Student: The target is a DUF4428 domain-containing protein from Eubacteriales.

Target sequence: MAGNCDLCGEKLGFRKFHCQDGVVCKKCYAIVSNGFSETIAKKTLAELKKTYEANAVPIDLGEDGFVVTRKIKPFLLIDEQNKKFCISGNPTVSKEYSRPEIYHYDDLMAYMLVCDPELTPEELVHLKEDKKTVKVIKKLKVRLKIRGVGIKDIVVLSSPVRSSTFAFRKSYQLAMDIMRELNAIHEA

Starting minibinder sequence: QRYEVFLSELYKQRLRLVLINHFVEPQPDGTYRILIMLINKTNHRLRITARYEDQEKTVTFSGKKGEFGRITVIAPDPDAPIKIIIEDLDGN

Here is the predicted structure of the unmutated complex.
């Protein structure tokens, strides 16, 4: 049916996603792409229906579920309505089919940027801005302390790159975006 | 303008000028690295000092909201009484 999602039947909005023989809305795409981790263009609607049935559950991550209101793919999904955030995994998929790490805002105890080699925030800013000073950055991650759970790391860069490269600049920007979102969560 | 607070008393406390949180890392020699993360909530220049016994370490913010800083203190106790001194260099 023209104008409607082939998985849920809802009217298609501005954002729509094509597979080999159908089209799906953004909500269904989140489900059948395993949380935006893969594309569906080369998949059939029959394959997507199987994935949908395996992944689509009512999102009951506590009393109120999880409504994505902000995101930094693939690292962080945020539900400002229910004061929850998700690192790793997909909150729209049941625990049986994925292992999402979903926490309440109040569970976020601490967070910091971790770099190998160890650099201060000021040194990292300098390296981002001054391409003539080059270091090999082996790892860049955001470390969280979660109430009742302990230390969790969001790994943004896991392979060595030179600080003069686009790959470093992109990784640094993503890490800083995550830090800014965690700041907002911690202050809310 | 200036105020002081102990790090241990900042459990989810909302300070007006700076956001403070921390991590504790055990060291092989039995001491602890206490990593104090600081975020400027203002467009003011701030001076943040952490003091513990003979250790006194300072970060100065240039007046850009959202600036990140870090102070590291070494202590024999993960709950060491670290004093945080916050100075607003642009306040009257």
């Amino acid at each position: 049916m023209a104008g409607n999602c082939d998985l849920c039947g809802e009217k298609l909005g501005f954002r729509k996603f094509h597979c080999q023989d159908g089209v799906v809305c953004k909500k269904c795409y989140a489900i059948v792409s395993n949380g935006f981790s893969e594309t569906i263009a080369k998949k059939t609607l029959a394959e997507l229906k199987k994935t949908y049935e395996a992944n689509a559950v009512p999102i009951d991550l506590g009393e109120d579920g999880f409504v994505v209101t902000r995101k930094i793919k693939p690292f962080l999904l945020i539900d400002e309505q229910n004061k929850k955030f998700c690192i790793s995994g997909n909150p729209t998929v049941s625990k049986e089919y994925s292992r999402p790490e979903i926490y309440h805002y109040d569970d976020l105890m601490a967070y910091m940027l971790v770099c190998d080699p160890e650099l201060t925030p000021e040194e990292l800013v300098h390296l981002k801005e001054d391409k003539k000073t080059v270091k090999v950055i082996k790892k860049l991650k955001v470390r969280l302390k979660i109430r009742g759970v302990g230390i969790k790391d969001i790994v943004v860069l896991s392979s060595p790159v030179r600080s003069s490269t686009f790959a470093f600049r992109k990784s640094y920007q993503l890490a800083m975006d995550i830090m800014r979102e965690l700041n907002a969560i911690h202050e809310a | 303008q200036r105020y002081e607070v102990f790090l241990s008393e900042l459990y989810k406390q909302r300070l007006r000028l700076v956001l403070i949180n921390h991590f504790v890392e055990p060291q092989p020699d039995g001491t602890y690295r206490i990593l104090i993360m600081l975020i400027n909530k203002t467009n003011h220049r701030l001076r943040i000092t952490a003091r513990y016994e003979d250790q006194e370490k300072t970060v100065t913010f240039s007046g850009k909201k959202g600036e990140f800083g870090r102070i590291t203190v070494i202590a024999p106790d993960p709950d060491a009484p670290i004093k945080i001194i916050i100075e607003d260099l642009d306040g009257n």

Tutor: All structures here are modelled, and the effects on binding are predicted from them rather than measured.

Student: The first mutant carries R14K. In the parent, this binder loop arginine lies against target E187 and hydrogen-bonds to the backbone of E187 and A188. What does lysine do?

Tutor: The predicted effect is neutral, so the parent stays. K14 bonds to the backbone of target H186 and E187, suggesting that either long, positive side chain can serve here. Elsewhere, binder N21 gains a bond to the backbone of target Y111, while binder Y11 loses target M109 and R147.

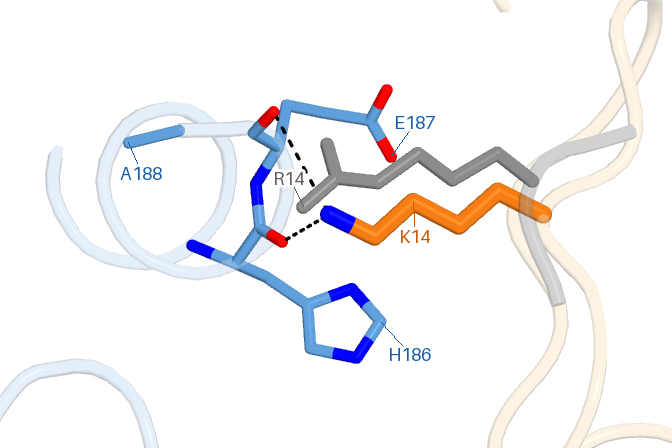
Binder R14K beside target H186, E187 and A188, with the old side chain gray, the new one orange and target residues blue. These views use one predicted model apiece and draw its polar contacts as dashes; some don't hold up in repeat predictions, and the text doesn't count them.

Student: What about I39L? The isoleucine sits on the binder's third strand, touching target Y111.

Tutor: It performs about as well as the parent in silico and is not kept. Leucine rests against target N183 instead, so one modest contact may simply replace another.

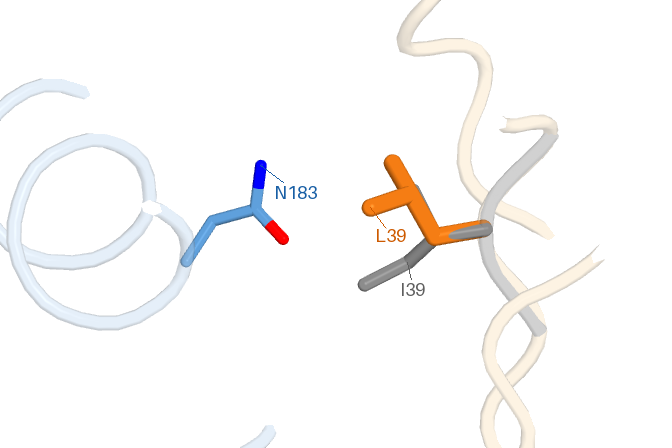
Binder I39L near target N183, with the old binder laid onto the new pose.

Student: Binder F23, on the second strand, nestles among target A110, Y111, M112, R143, L144, K145 and I151. How does F23W fare?

Tutor: It is a far poorer predicted binder, and F23 stays. No reliable bound arrangement emerges, so the new contacts are unknown. The pocket probably fits a phenyl ring too closely to accept tryptophan's larger double ring.

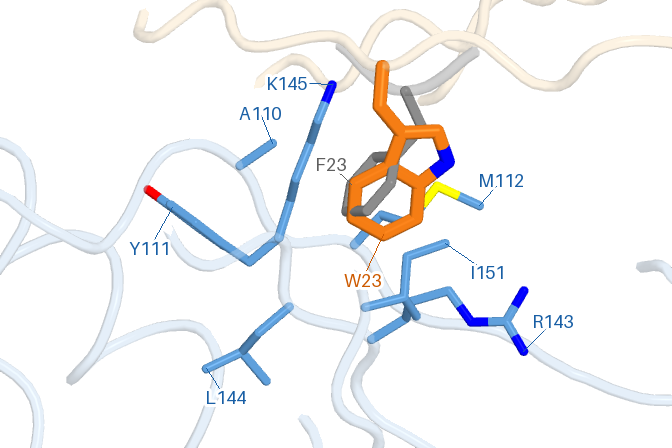
Binder F23W among target A110, Y111, M112, R143, L144, K145 and I151.

Student: The next mutant combines E25V and K41R. Binder E25, on the second strand, only grazes target M112 and R143, and binder K41, in a loop, just reaches target E187.

Tutor: Together they are expected to reduce affinity greatly, and both are dropped. The mutant cannot be placed on the target with confidence. Such light original contacts do not explain the loss, and neither change can be blamed separately.

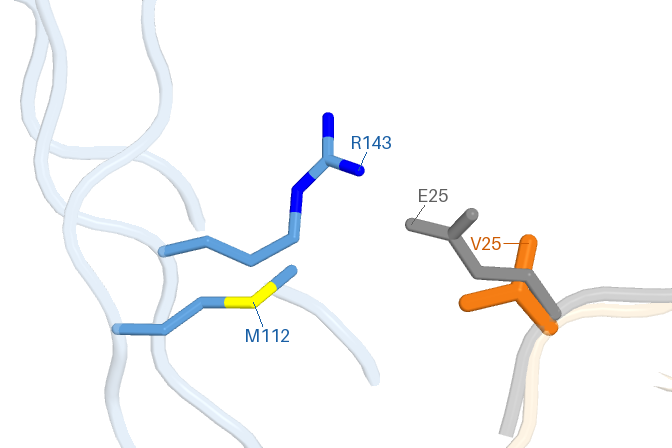
Binder E25V near target M112 and R143, with the mutant laid onto the parent's pose.

Student: And M37N? That methionine, on the binder's third strand, leans against target M112.

Tutor: This mutant outperforms the parent by a wide margin in silico and becomes the new parent. N37 itself only brushes target Y111 and M112. However, binder L19 now meets target N183, and binder R70 hydrogen-bonds to the backbone of target L113. Binder Y11 loses target M109 and R147, and binder K12 no longer sits near the like charge of R147. A shorter, neutral side chain may let the binder's sheet settle more favorably.

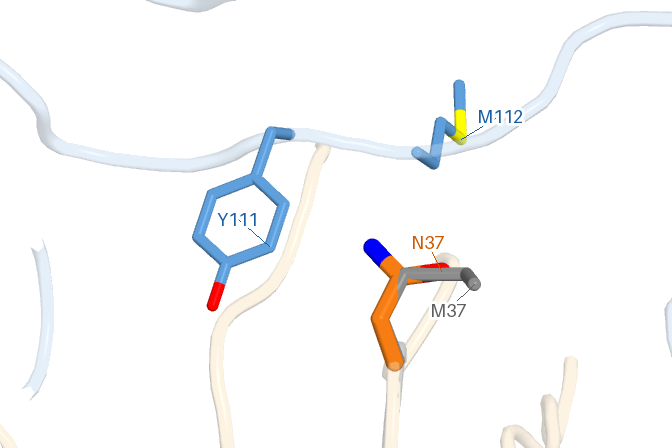
Binder M37N beside target Y111 and M112.

Student: Suppose that asparagine, with its light touch on target Y111 and M112, becomes glutamate, N37E.

Tutor: The predicted effect is strongly negative, so N37 is retained. There is no trustworthy pose to inspect, but glutamate adds both length and charge. If space is tight here, as the methionine result suggests, it could crowd the interface and bury a charge without a partner.

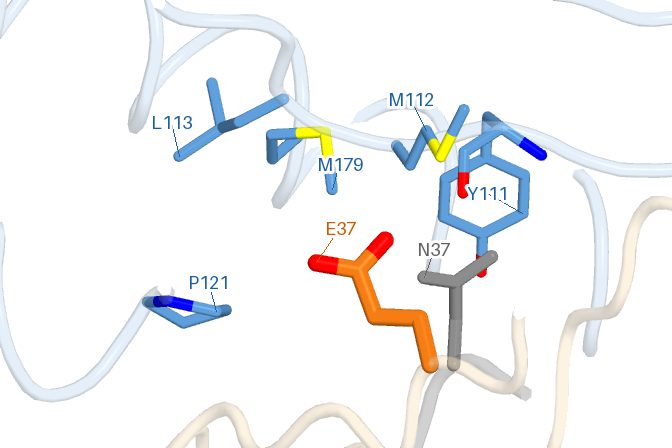
Binder N37E near target Y111, M112, L113, P121 and M179, with the mutant laid onto the parent's pose.

Student: Binder R70, on the sixth strand, bonds to the backbone of target L113 and lies along P121. What happens with R70I?

Tutor: It underperforms badly in silico, and the arginine stays. Isoleucine still touches target P121, but its side chain cannot hydrogen-bond to L113, which is a likely cause. Binder L19 also loses target N183. New contacts from binder N37 and I39 to target Y111, and from binder K41 to target E187, apparently do not compensate.

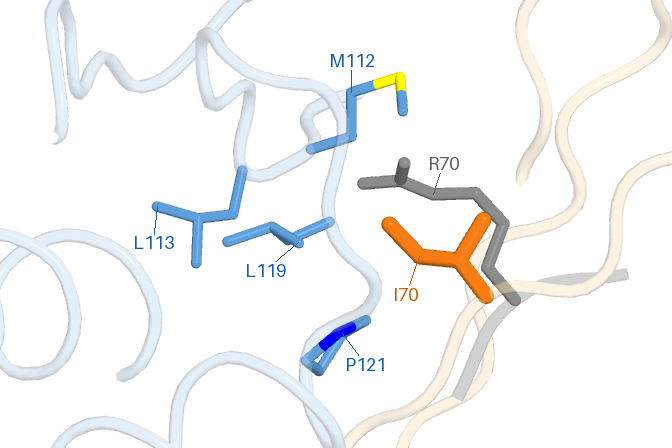
Binder R70I with target M112, L113, L119 and P121.

Student: How does R14K behave in the parent carrying N37? Here the arginine bonds to the backbone of target E187.

Tutor: Predicted affinity is essentially unchanged, and so the parent stands. Lysine reaches the backbone of target E187 and A188, while binder F68 slips away from target P121. The end of the target chain seems to accept either hydrogen-bond donor.

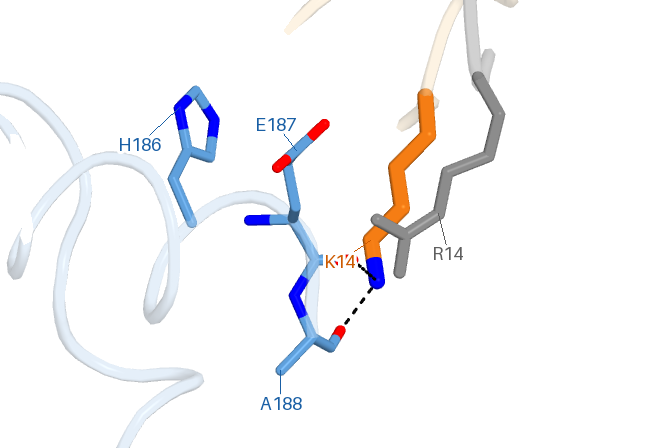
Binder R14K near target H186, E187 and A188.

Student: Binder F68, on the sixth strand, contacts target P121, M176, M179 and N183. What does F68L do?

Tutor: It is expected to enhance affinity and is carried forward. Leucine keeps target P121, M176 and M179, gives up N183 and picks up L113. This largely nonpolar patch may suit a compact, branched side chain better than a flat ring. Other contacts appear too: binder R14 with the backbone of target H186, binder I39 with target Y111, and binder K41 with target E187.

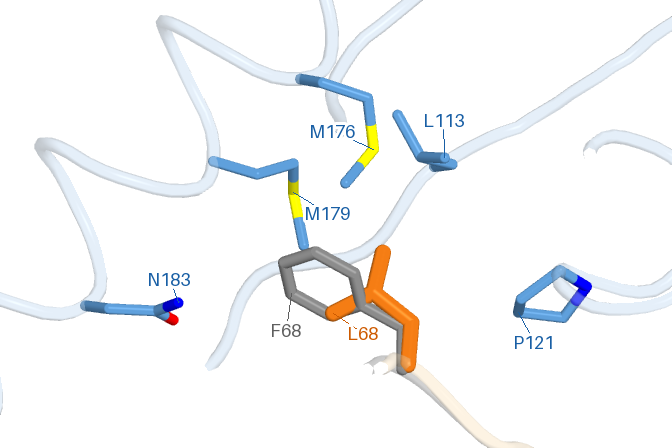
Binder F68L among target L113, P121, M176, M179 and N183.

Student: With L68 in place, binder R14 bonds to the backbone of target H186 and E187. What is the effect of R14K now?

Tutor: The mutant and parent are about level in silico, so R14 remains. Lysine holds only the bond to target E187, which suggests that the one to H186 adds little.

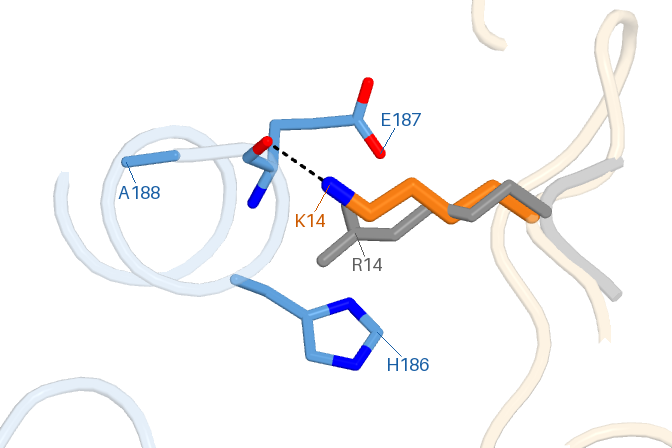
Binder R14K alongside target H186, E187 and A188.

Student: Binder I39 rests against target Y111 in this parent. How about I39H?

Tutor: It is neither a better nor a poorer predicted binder, and is not adopted. Histidine contacts target N183 and hydrogen-bonds to it, while binder R14 loses its bond to target H186. The polar contact may just balance what is given up.

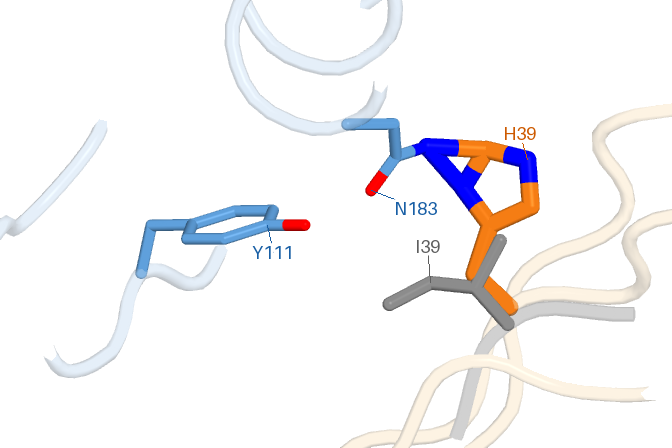
Binder I39H with target Y111 and N183.

Student: And I39N, replacing that same isoleucine beside target Y111?

Tutor: No real shift in affinity is expected, and the parent keeps I39. Like histidine, asparagine touches and bonds to target N183, and binder R14 again loses target H186. Polar groups must shed water to pair up, which may be why a new hydrogen bond brings no net gain.

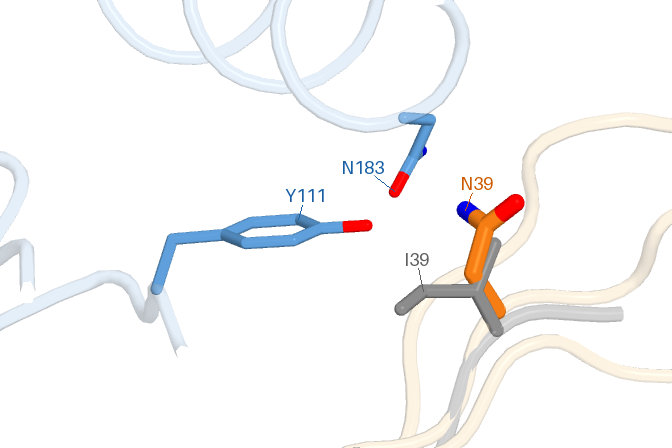
Binder I39N with target Y111 and N183.

Student: What about R70S? The binder's arginine still lies along target P121 and bonds to the backbone of L113.

Tutor: This change is expected to reduce affinity sharply and is discarded. Serine keeps the contact with target P121 but not the bond to L113. Binder R14 also loses target H186, and binder K41 loses target E187. Serine is polar but short, so together with the isoleucine result, this suggests the position needs both reach and a hydrogen-bond donor.

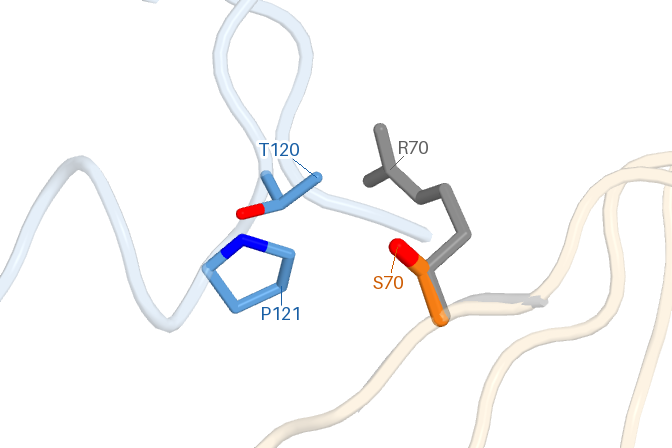
Binder R70S near target T120 and P121, with the old binder laid onto the new pose.

Student: Another mutant pairs I39T with A75S. Binder I39 touches target Y111, while binder A75, on the sixth strand, has no lasting contact with the target.

Tutor: It is a better predicted binder, and both changes pass into the parent. T39 sits against target N183 and hydrogen-bonds to it, whereas S75 still makes no consistent contact. Binder N21 gains a bond to the backbone of target Y111, and the backbone of binder H22 loses one to target K145. Threonine may help by combining a strand-friendly branched shape with a hydroxyl group. But histidine and asparagine bond to target N183 without benefit, and neither T39 nor S75 appears alone, so the credit belongs to the pair.

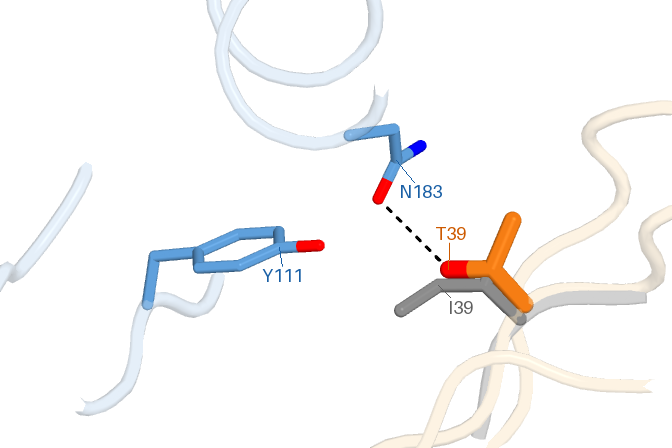
Binder I39T with target Y111 and N183.

Student: What does F23E do? The binder's phenylalanine is still surrounded by target A110, Y111, M112, R143, L144, K145 and I151.

Tutor: The predicted effect is large and negative, so F23 is kept. The mutant has no dependable bound pose. Target R143 and K145 might look like partners for an acid, but the ring probably uses the nonpolar parts of those residues. With tryptophan also disfavored, the pocket seems to select for both size and nonpolar character.

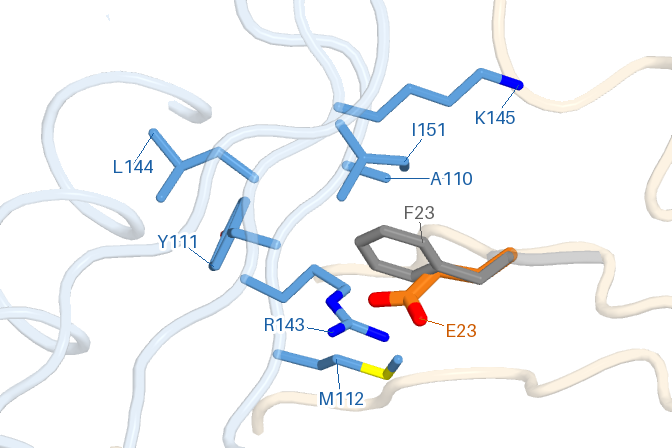
Binder F23E among target A110, Y111, M112, R143, L144, K145 and I151, with the mutant laid onto the parent's pose.

Student: Which design comes out best overall?

Tutor: The one carrying M37N, I39T, F68L and A75S, which far outperforms the starting design in silico.

Its sequence is: QRYEVFLSELYKQRLRLVLINHFVEPQPDGTYRILINLTNKTNHRLRITARYEDQEKTVTFSGKKGELGRITVISPDPDAPIKIIIEDLDGN

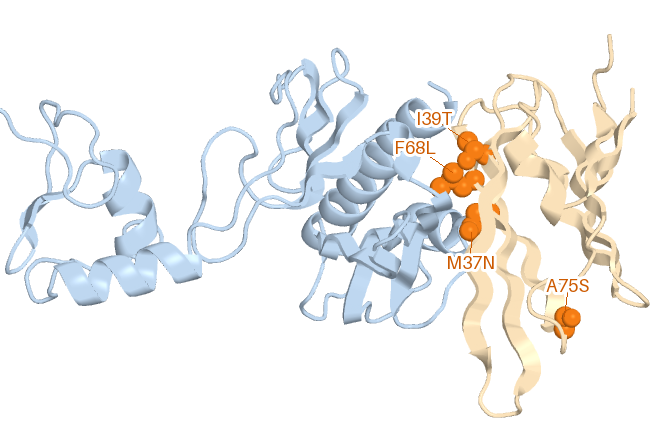
The whole final complex, with the target pale blue, the binder pale orange and side chains that differ from the start as orange spheres.

Student: So what does this target want from a binder?

Tutor: The predictions favor a binder sheet with well-fitted nonpolar anchors: phenylalanine at 23, against the target strands bearing A110 to M112 and R143 to K145, and leucine at 68, against target L113, P121, M176 and M179. They also favor arginine at binder position 70, reaching the backbone of target L113, and a small, neutral asparagine at binder position 37. Around these, binder L19 meets the target helix at N183, H186 and E187, binder L35 touches target M112, and binder R33 and K41 form salt bridges with target E118 and E187, respectively.

Binder position 14 takes arginine or lysine, and position 39 tolerates polar and nonpolar side chains, with threonine favored in company with S75. The models argue against a larger ring or an acid at 23, the longer methionine or glutamate at 37, short replacements for R70, and the combination of E25V with K41R.